# Minibinder design against a DUF4440 domain-containing protein

The target is a DUF4440 domain-containing protein from Gammaproteobacteria.

Target sequence: MLEQAVYRIGANVQSNLQHAEQLLVLLQSAINQRNWSLFSSCFSEDAVLVNLFGQRLTGPAQLIDYQQQLIDRHQDRVWIYQLLHLQQLDLDTFLINAEQQWYQRGRQHKVGLSCTPLYVAKRQGEKWQICAGNML

Starting binder: MRSLDAYADSDRPGNVGFATRRVFEEFRRRHPEVRVRAARPFGEFTRVQLENPRGRFFVVYVVDEATAARLQ

Backbone model:
Amino acid sequence: MLEQAVYRIGANVQSNLQHAEQLLVLLQSAINQRNWSLFSSCFSEDAVLVNLFGQRLTGPAQLIDYQQQLIDRHQDRVWIYQLLHLQQLDLDTFLINAEQQWYQRGRQHKVGLSCTPLYVAKRQGEKWQICAGNML
Amino acid sequence: MRSLDAYADSDRPGNVGFATRRVFEEFRRRHPEVRVRAARPFGEFTRVQLENPRGRFFVVYVVDEATAARLQ
């Protein structure tokens, strides 16, 4: 009962944080587990992301191909997102700034920084999906 | 609404909880098997990302009691 007191802080703020965090942690989990069905569910079918090299990746299939190659080059890393900023642009659109970090499995040392992506996420029914942004 | 204890054994990633600092510290004492993987300030919260023994990540937003009362 007492642990529930915090959940009453501003229903819209809590709901927005829950949706944005769920999307980020699901994406993080998909990457770490190589769960491409879950990964695809985090993106809209028409998603467009630009990678570190300026290449435009369109749709989940291209995003999966790229992400898998990136993971293959860094097989012992555990990837972690940290939410830096959340802005609701309208009722069904978030702007999410995240910090993508990593640590090597089994180590307790300082993690590495990969990038700080900016995602546009839109509500699709009851879930939120990334439809645009940049990536490593 | 699930309590934080349920997240410690959940098979689902992406659980998000909110707690006062006292509640969170009690949760940590009850569940030494849960690892803290990241923590940082986020507005009036401390955002803590944790990993349970099943390898599932969840997030808790922690706030002090005075701030929690004001935000209700």

All structures here are modeled, and every effect on binding is a prediction, not a measurement.

## 1. Y61F+Q72L

Let's talk about Y61F+Q72L. It is predicted to hurt binding relative to the starting binder, which remains the baseline. Binder Y61, on strand 3, lies against target L17 and E21 and hydrogen bonds to E21, while the terminal Q72 touches target R8. Phenylalanine lacks the hydroxyl for that bond, a plausible cost, but the variant has no reliable pose to confirm it.

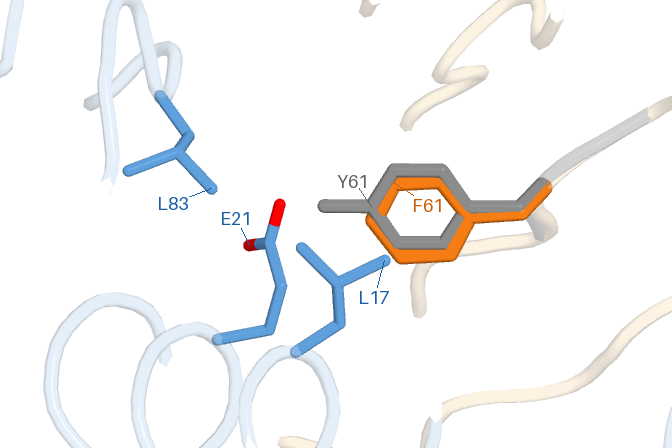
Y61F overlaid on the baseline pose near target L17, E21 and L83, with the old side chain gray, the new one orange and target residues blue. Only one of the repeated predictions is pictured each time, with dashes for its possible hydrogen bonds; the text goes by what most predictions agree on, which may be fewer bonds.

## 2. A19V+Q72R

Carrying A19V+Q72R, the binder is expected to attach about as firmly, and the baseline stays. In a binder loop, V19 reaches target Q4, where alanine has no steady contact, and binder E51 gains a hydrogen bond to target Y103. R72 only grazes target Y7 and R8, perhaps because like charges repel. The gains and losses may cancel.

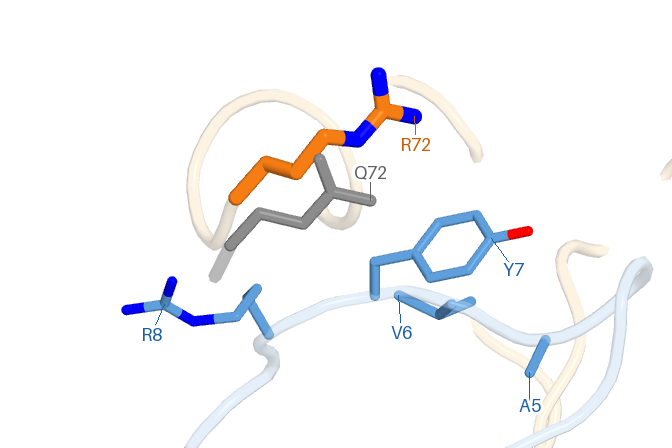
Q72R beside target A5, V6, Y7 and R8.

## 3. F57V+Y61L

With F57V+Y61L, the modeled association deteriorates, and neither replacement is kept. Both remove aromatic rings from binder strand 3: F57 rests on target I80, and Y61 on target L17 and E21. The smaller side chains probably cover less surface, and leucine cannot hydrogen bond to E21, though the variant's placement is uncertain.

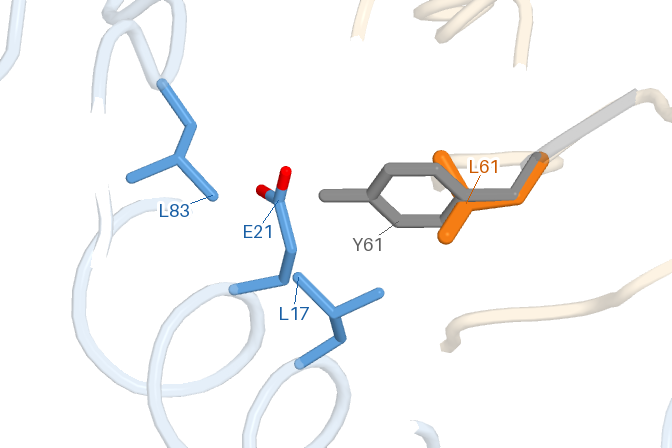
Y61L overlaid on the baseline pose near target L17, E21 and L83.

## 4. S10G+L71F

The S10G+L71F pair is roughly neutral for predicted affinity and is not adopted. Binder loop position 10 has no steady contact with either residue. On helix 3, L71 skims target R8, I9 and G10, whereas F71 settles against I9. This edge of the interface seems to accept a ring without rewarding it.

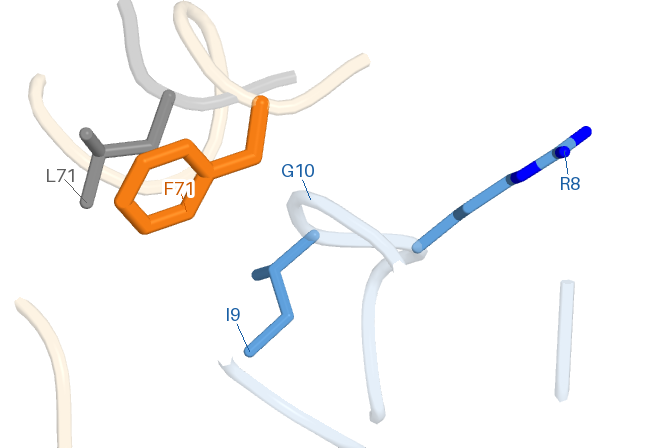
L71F beside target R8, I9 and G10.

## 5. R2D+A68F

Under R2D+A68F, predicted binding is worse, so the baseline stands. Binder R2 has no steady target contact, and A68, on helix 3, lightly touches target V6. A bulky ring may crowd that spot, or the charge reversal may disturb the binder. Without a dependable pose, the cause stays open.

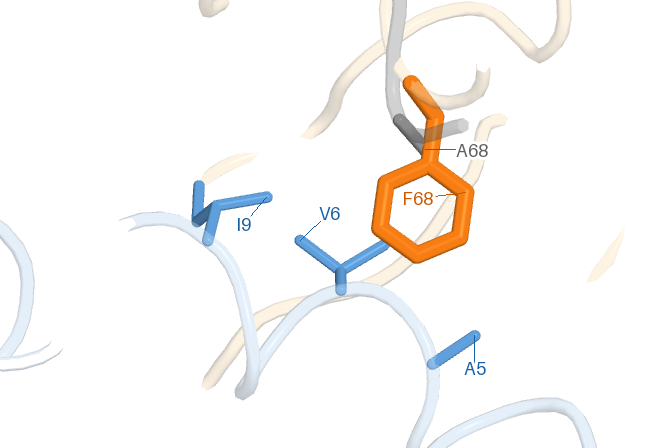
A68F overlaid on the baseline pose near target A5, V6 and I9.

## 6. V23L+R47E

Next is V23L+R47E. It hurts predicted binding, yields no trustworthy pose and is dropped. Binder V23, on helix 2, has no steady contact. R47, on strand 2, lies along target E21, Q82 and L83, forming a salt bridge with E21 and a hydrogen bond to the Y81 backbone. Glutamate can supply neither and would face a like charge, making it the likelier cause.

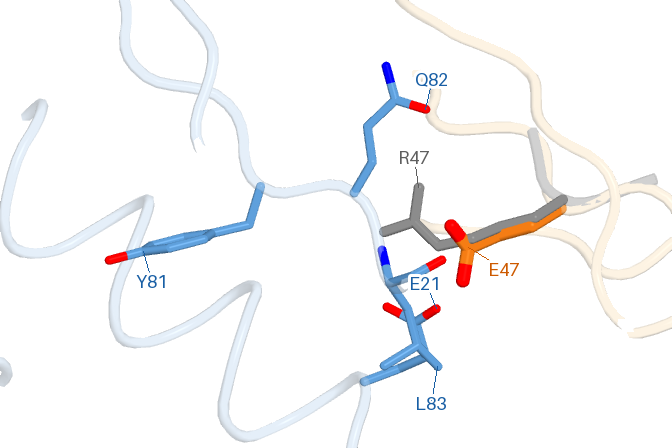
R47E overlaid on the baseline pose near target E21, Y81, Q82 and L83.

## 7. N15F+R37W

Carrying N15F+R37W, the binder is predicted to attach far more firmly, and this becomes the baseline. On binder strand 1, R37 touches and hydrogen bonds to target Y103. W37 instead spreads across target V78, I80, Y103 and Q108, a largely hydrophobic patch suited to a broad ring. Binder R35 gains contact with target Q108, and F57 with target Q28 and N32, while binder Q49 loses its bond to the target Y81 backbone.

Loop position 15 has no steady contact before or after, so tryptophan is the more visible contributor, although it is not tested alone.

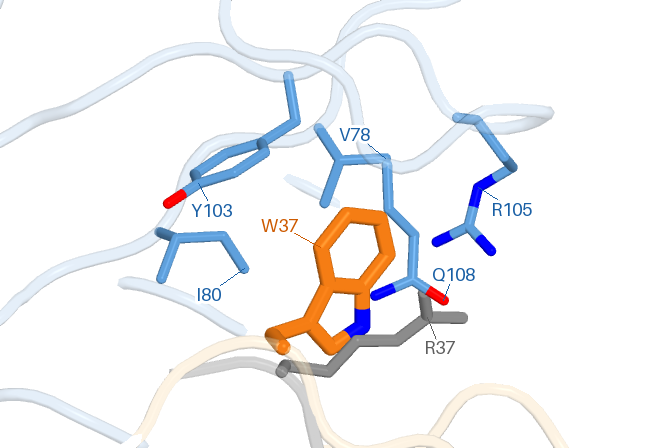
R37W among target V78, I80, Y103, R105 and Q108.

## 8. F42L+F57Y

With F42L+F57Y, the modeled association deteriorates sharply, and the pair is discarded. Binder F42, on strand 1, spans target L17, L83 and L84, but leucine reaches only L83. Y57 keeps most of phenylalanine's contacts and hydrogen bonds to target N32, yet loses target V78. Binder R35 also loses its bond to target Q108. The new polar contact apparently cannot offset the reduced hydrophobic coverage.

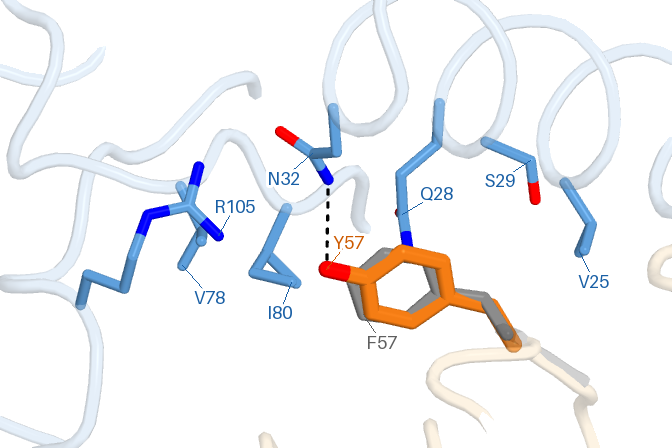
F57Y among target V25, Q28, S29, N32, V78, I80 and R105.

## 9. F18E+F57K

The F18E+F57K pair greatly reduces predicted affinity and is not retained. Binder loop residue F18 leans on target Q14 and L17, while F57 sits between the target helix bearing Q28, S29 and N32 and the strand bearing V78 and I80. Charges next to these hydrophobic side chains would be costly to bury, but no convincing pose emerges to show it.

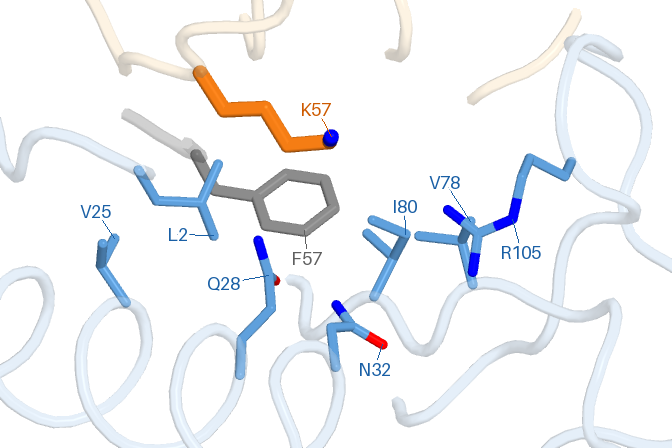
F57K near target V25, Q28, N32, V78, I80 and R105.

## 10. L4T+V59K

Under L4T+V59K, computed binding is far worse, leaving the baseline unchanged. Binder L4, on helix 1, has no steady contact, while V59, on strand 3, fits against target E21 and V25. Lysine could in principle pair with E21, but may be too long and polar here. The pose is unresolved, and L4T may share the blame.

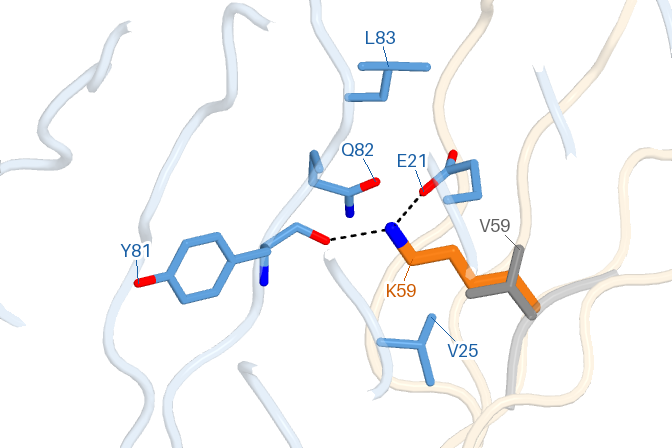
V59K near target E21, V25, Y81, Q82 and L83.

## 11. D5T+F27I

Consider D5T+F27I. It hurts predicted binding and is set aside. Neither position, on binder helices 1 and 2, steadily touches the target before or after, yet the pose shifts. Binder W37 loses target V78, F42 loses target L84, and R35 loses its bond to target Q108, despite gains elsewhere. The effect is presumably indirect, perhaps through the binder's own packing.

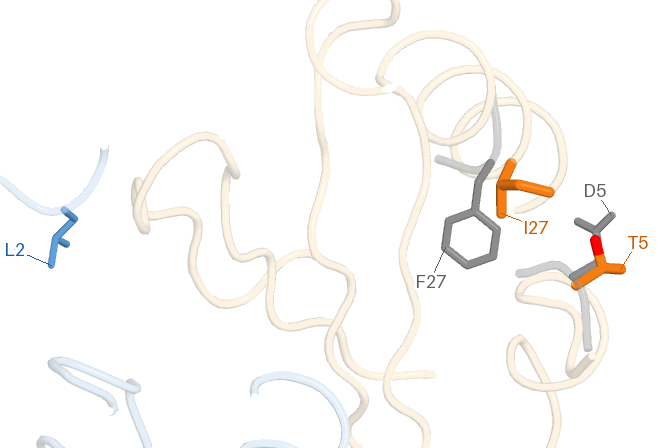
D5T and F27I, with target L2 drawn.

## 12. A38V+R40E

Carrying A38V+R40E, the binder is expected to attach with similar firmness, so the baseline holds. On binder strand 1, A38 brushes target Q82, and valine extends that light touch to I80 and Y103. E40 keeps arginine's contact with Q82 but gives up its salt bridge to target E99. Binder Q49 regains its bond to the target Y81 backbone, while other contacts lapse. The salt bridge appears dispensable in this combination.

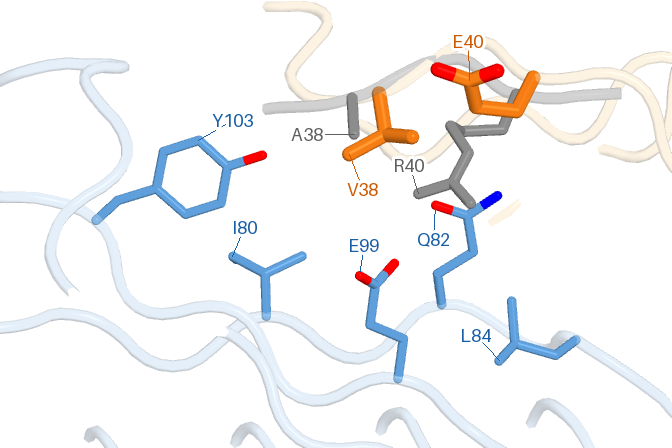
A38V and R40E near target I80, Q82, L84, E99 and Y103.

## 13. R2K+F57L

With R2K+F57L, the modeled association weakens, and the variant is left behind. Binder position 2 keeps its charge and still has no steady contact. L57 retains target Q28 and I80 but loses S29, N32 and V78, and binder R35 loses its bond to target Q108. Hydrophobicity alone seems insufficient at 57, where the ring's breadth probably matters.

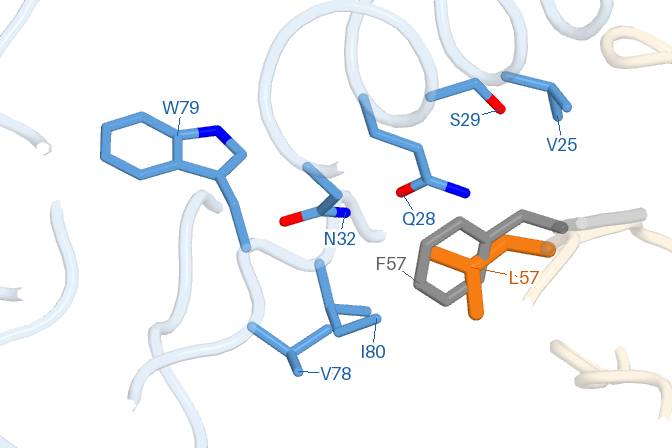
F57L among target V25, Q28, S29, N32, V78, W79 and I80.

## 14. F42W+E51S

The F42W+E51S pair strongly reduces predicted affinity and is not carried forward. Binder W42 keeps target L17 and L83 but loses L84, so a larger ring brings no extra coverage. On strand 2, S51 has no steady contact, whereas E51 forms a salt bridge with target R105. Binder R35 and W37 also let go of target Q108. Either replacement could be responsible.

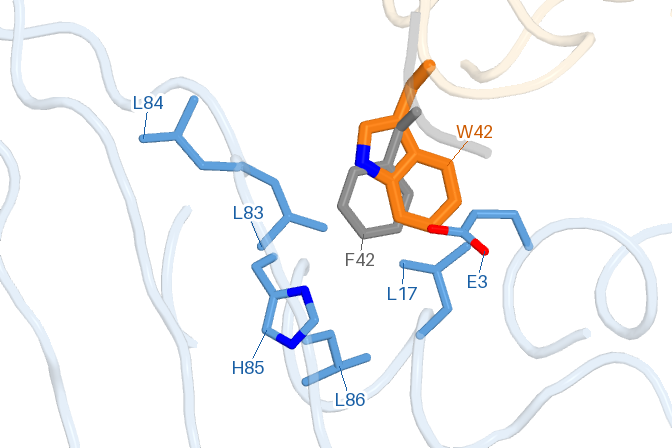
F42W near target L17, L83, L84, H85 and L86.

## 15. F57L+V59H

Under F57L+V59H, predicted binding is far worse, and the baseline remains. The pose shifts, leaving binder L57 with only target I80, while H59 keeps target E21 but loses V25. The drop exceeds that of R2K+F57L, suggesting that histidine adds a penalty. Like lysine, it may be too large and polar for valine's site.

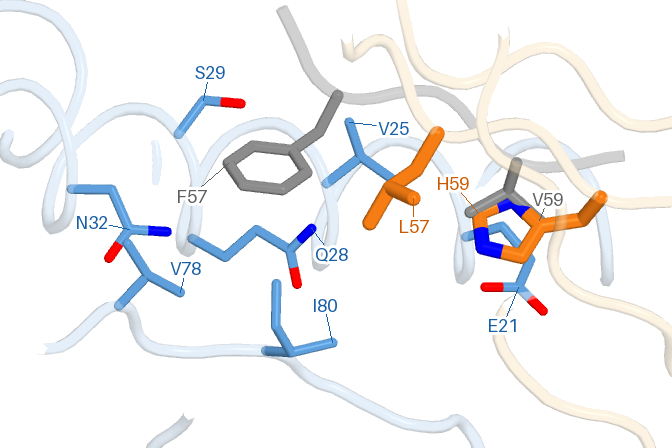
F57L and V59H near target E21, V25, Q28, S29, N32, V78 and I80.

## 16. R21P+Q49N

Now take R21P+Q49N. It greatly helps predicted binding and becomes the baseline. On binder strand 2, N49 keeps glutamine's hydrogen bond to target Q28 and trades contact with target I80 for a bond to the Y81 backbone. The shorter amide may suit that spacing, although Q49 makes the same bond in trials 11 and 12 without a net gain.

Binder position 21, on helix 2, has no steady contact either way, but proline may reshape the preceding loop. There, F15 takes over target Q18 and E21 from binder V16 and gains a backbone hydrogen bond to target Q22. The credit cannot be divided between the replacements.

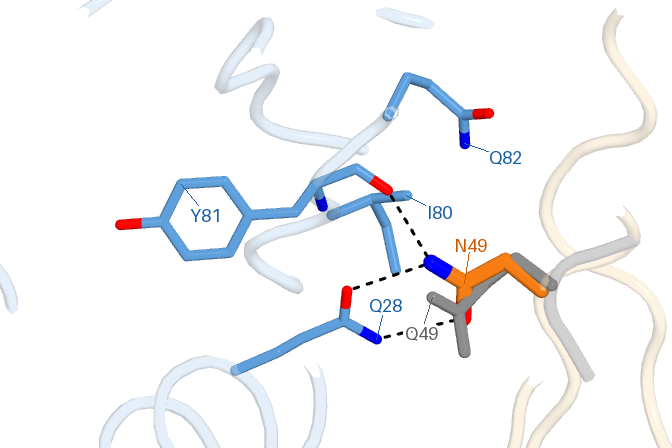
Q49N near target Q28, I80, Y81 and Q82.

## 17. S3A+L4A

Carrying S3A+L4A, the binder is predicted to attach far less firmly, and both replacements are dropped. Binder S3 only grazes target Q4, and neither L4 nor the alanines make steady contact. Farther along, binder F15 loses target Q18 and E21, and P13 loses target S29. Direct contacts explain little, but L4 may support that loop, since L4T also accompanies a large loss.

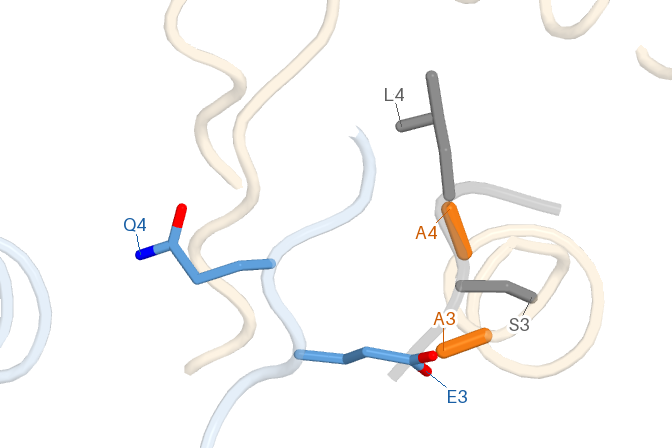
S3A and L4A near target E3 and Q4.

## 18. E51K+L71I

With E51K+L71I, the modeled association deteriorates greatly, so the baseline is kept. Binder L71 rests against target Y7 and I9, and isoleucine changes its shape but stays hydrophobic. K51 replaces the salt bridge to target R105 with a like charge. That is the likelier problem and agrees with the E51S trial, though the pose is too uncertain to verify it.

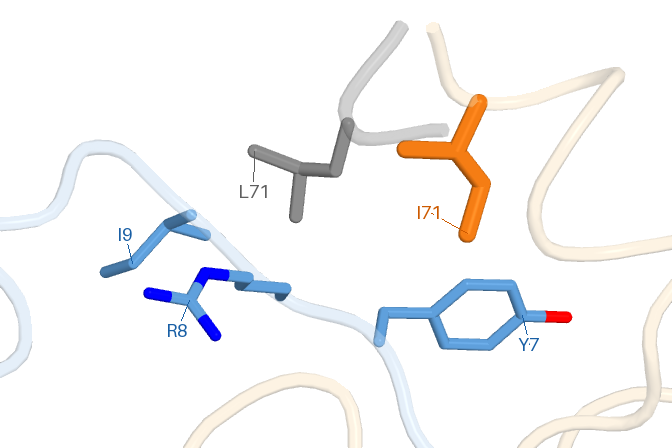
L71I overlaid on the baseline pose near target Y7, R8 and I9.

## 19. F18L+L50F

The F18L+L50F pair enhances predicted affinity and is adopted. Binder F18 contacts target Q14 and L17, whereas L18 lies against target Y7 and I9 and forms a backbone-to-backbone hydrogen bond with Y7. Binder F42 gains contact with target L17, and P13 with target L26. A smaller hydrophobic side chain may let the two loops approach each other. Position 50, on binder strand 2, has no steady contact before or after, but could contribute through the fold.

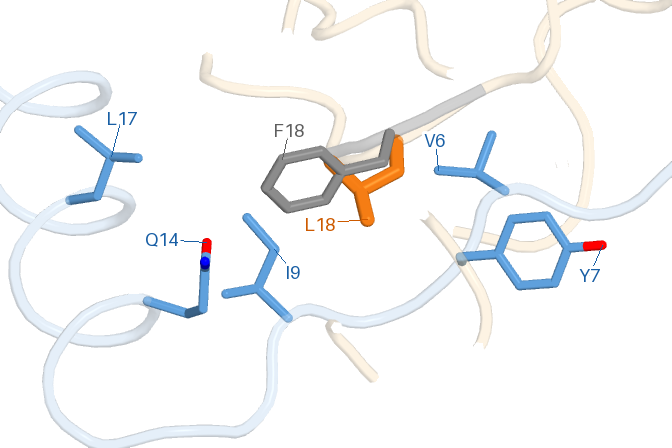
F18L near target V6, Y7, I9, Q14 and L17.

## The final design

The best design carries N15F+F18L+R21P+R37W+Q49N+L50F. It has a confidently modeled interface and is predicted to bind far better than the starting binder.

Final binder: MRSLDAYADSDRPGFVGLATPRVFEEFRRRHPEVRVWAARPFGEFTRVNFENPRGRFFVVYVVDEATAARLQ

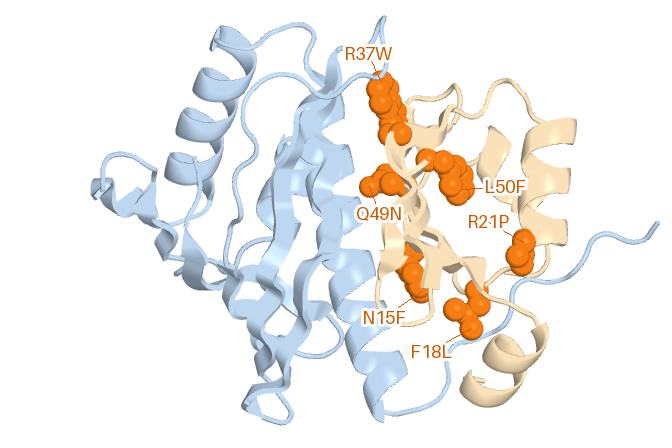
The final complex, with the target pale blue, the binder pale orange and side chains that differ from the start as orange spheres.

## What this target wants

The predictions favor aromatic coverage of the target's hydrophobic patches: binder W37 across V78, I80 and Y103, F57 between that patch and the Q28 to N32 helix, and F42 over L17, L83 and L84. Compact V59 suits target V25. In the binder loop, they favor F15 along target Q18, E21 and Q22, and L18 against target Y7 and I9.

The favored polar contacts are binder R47 and Y61 with target E21, binder R47 and N49 with the target Y81 backbone, N49 with target Q28, and binder E51 with target R105. Binder positions 10, 19, 38 and 40 appear more forgiving.

Because replacements come in pairs, individual assignments remain inferences. Still, the predictions argue against replacing F42 or F57, removing the Y61 hydroxyl, reversing the charge at 47 or 51, and putting charged or bulky polar residues at 18 or 59. They also favor keeping binder L4 and F27, which may help position the residues that meet the target.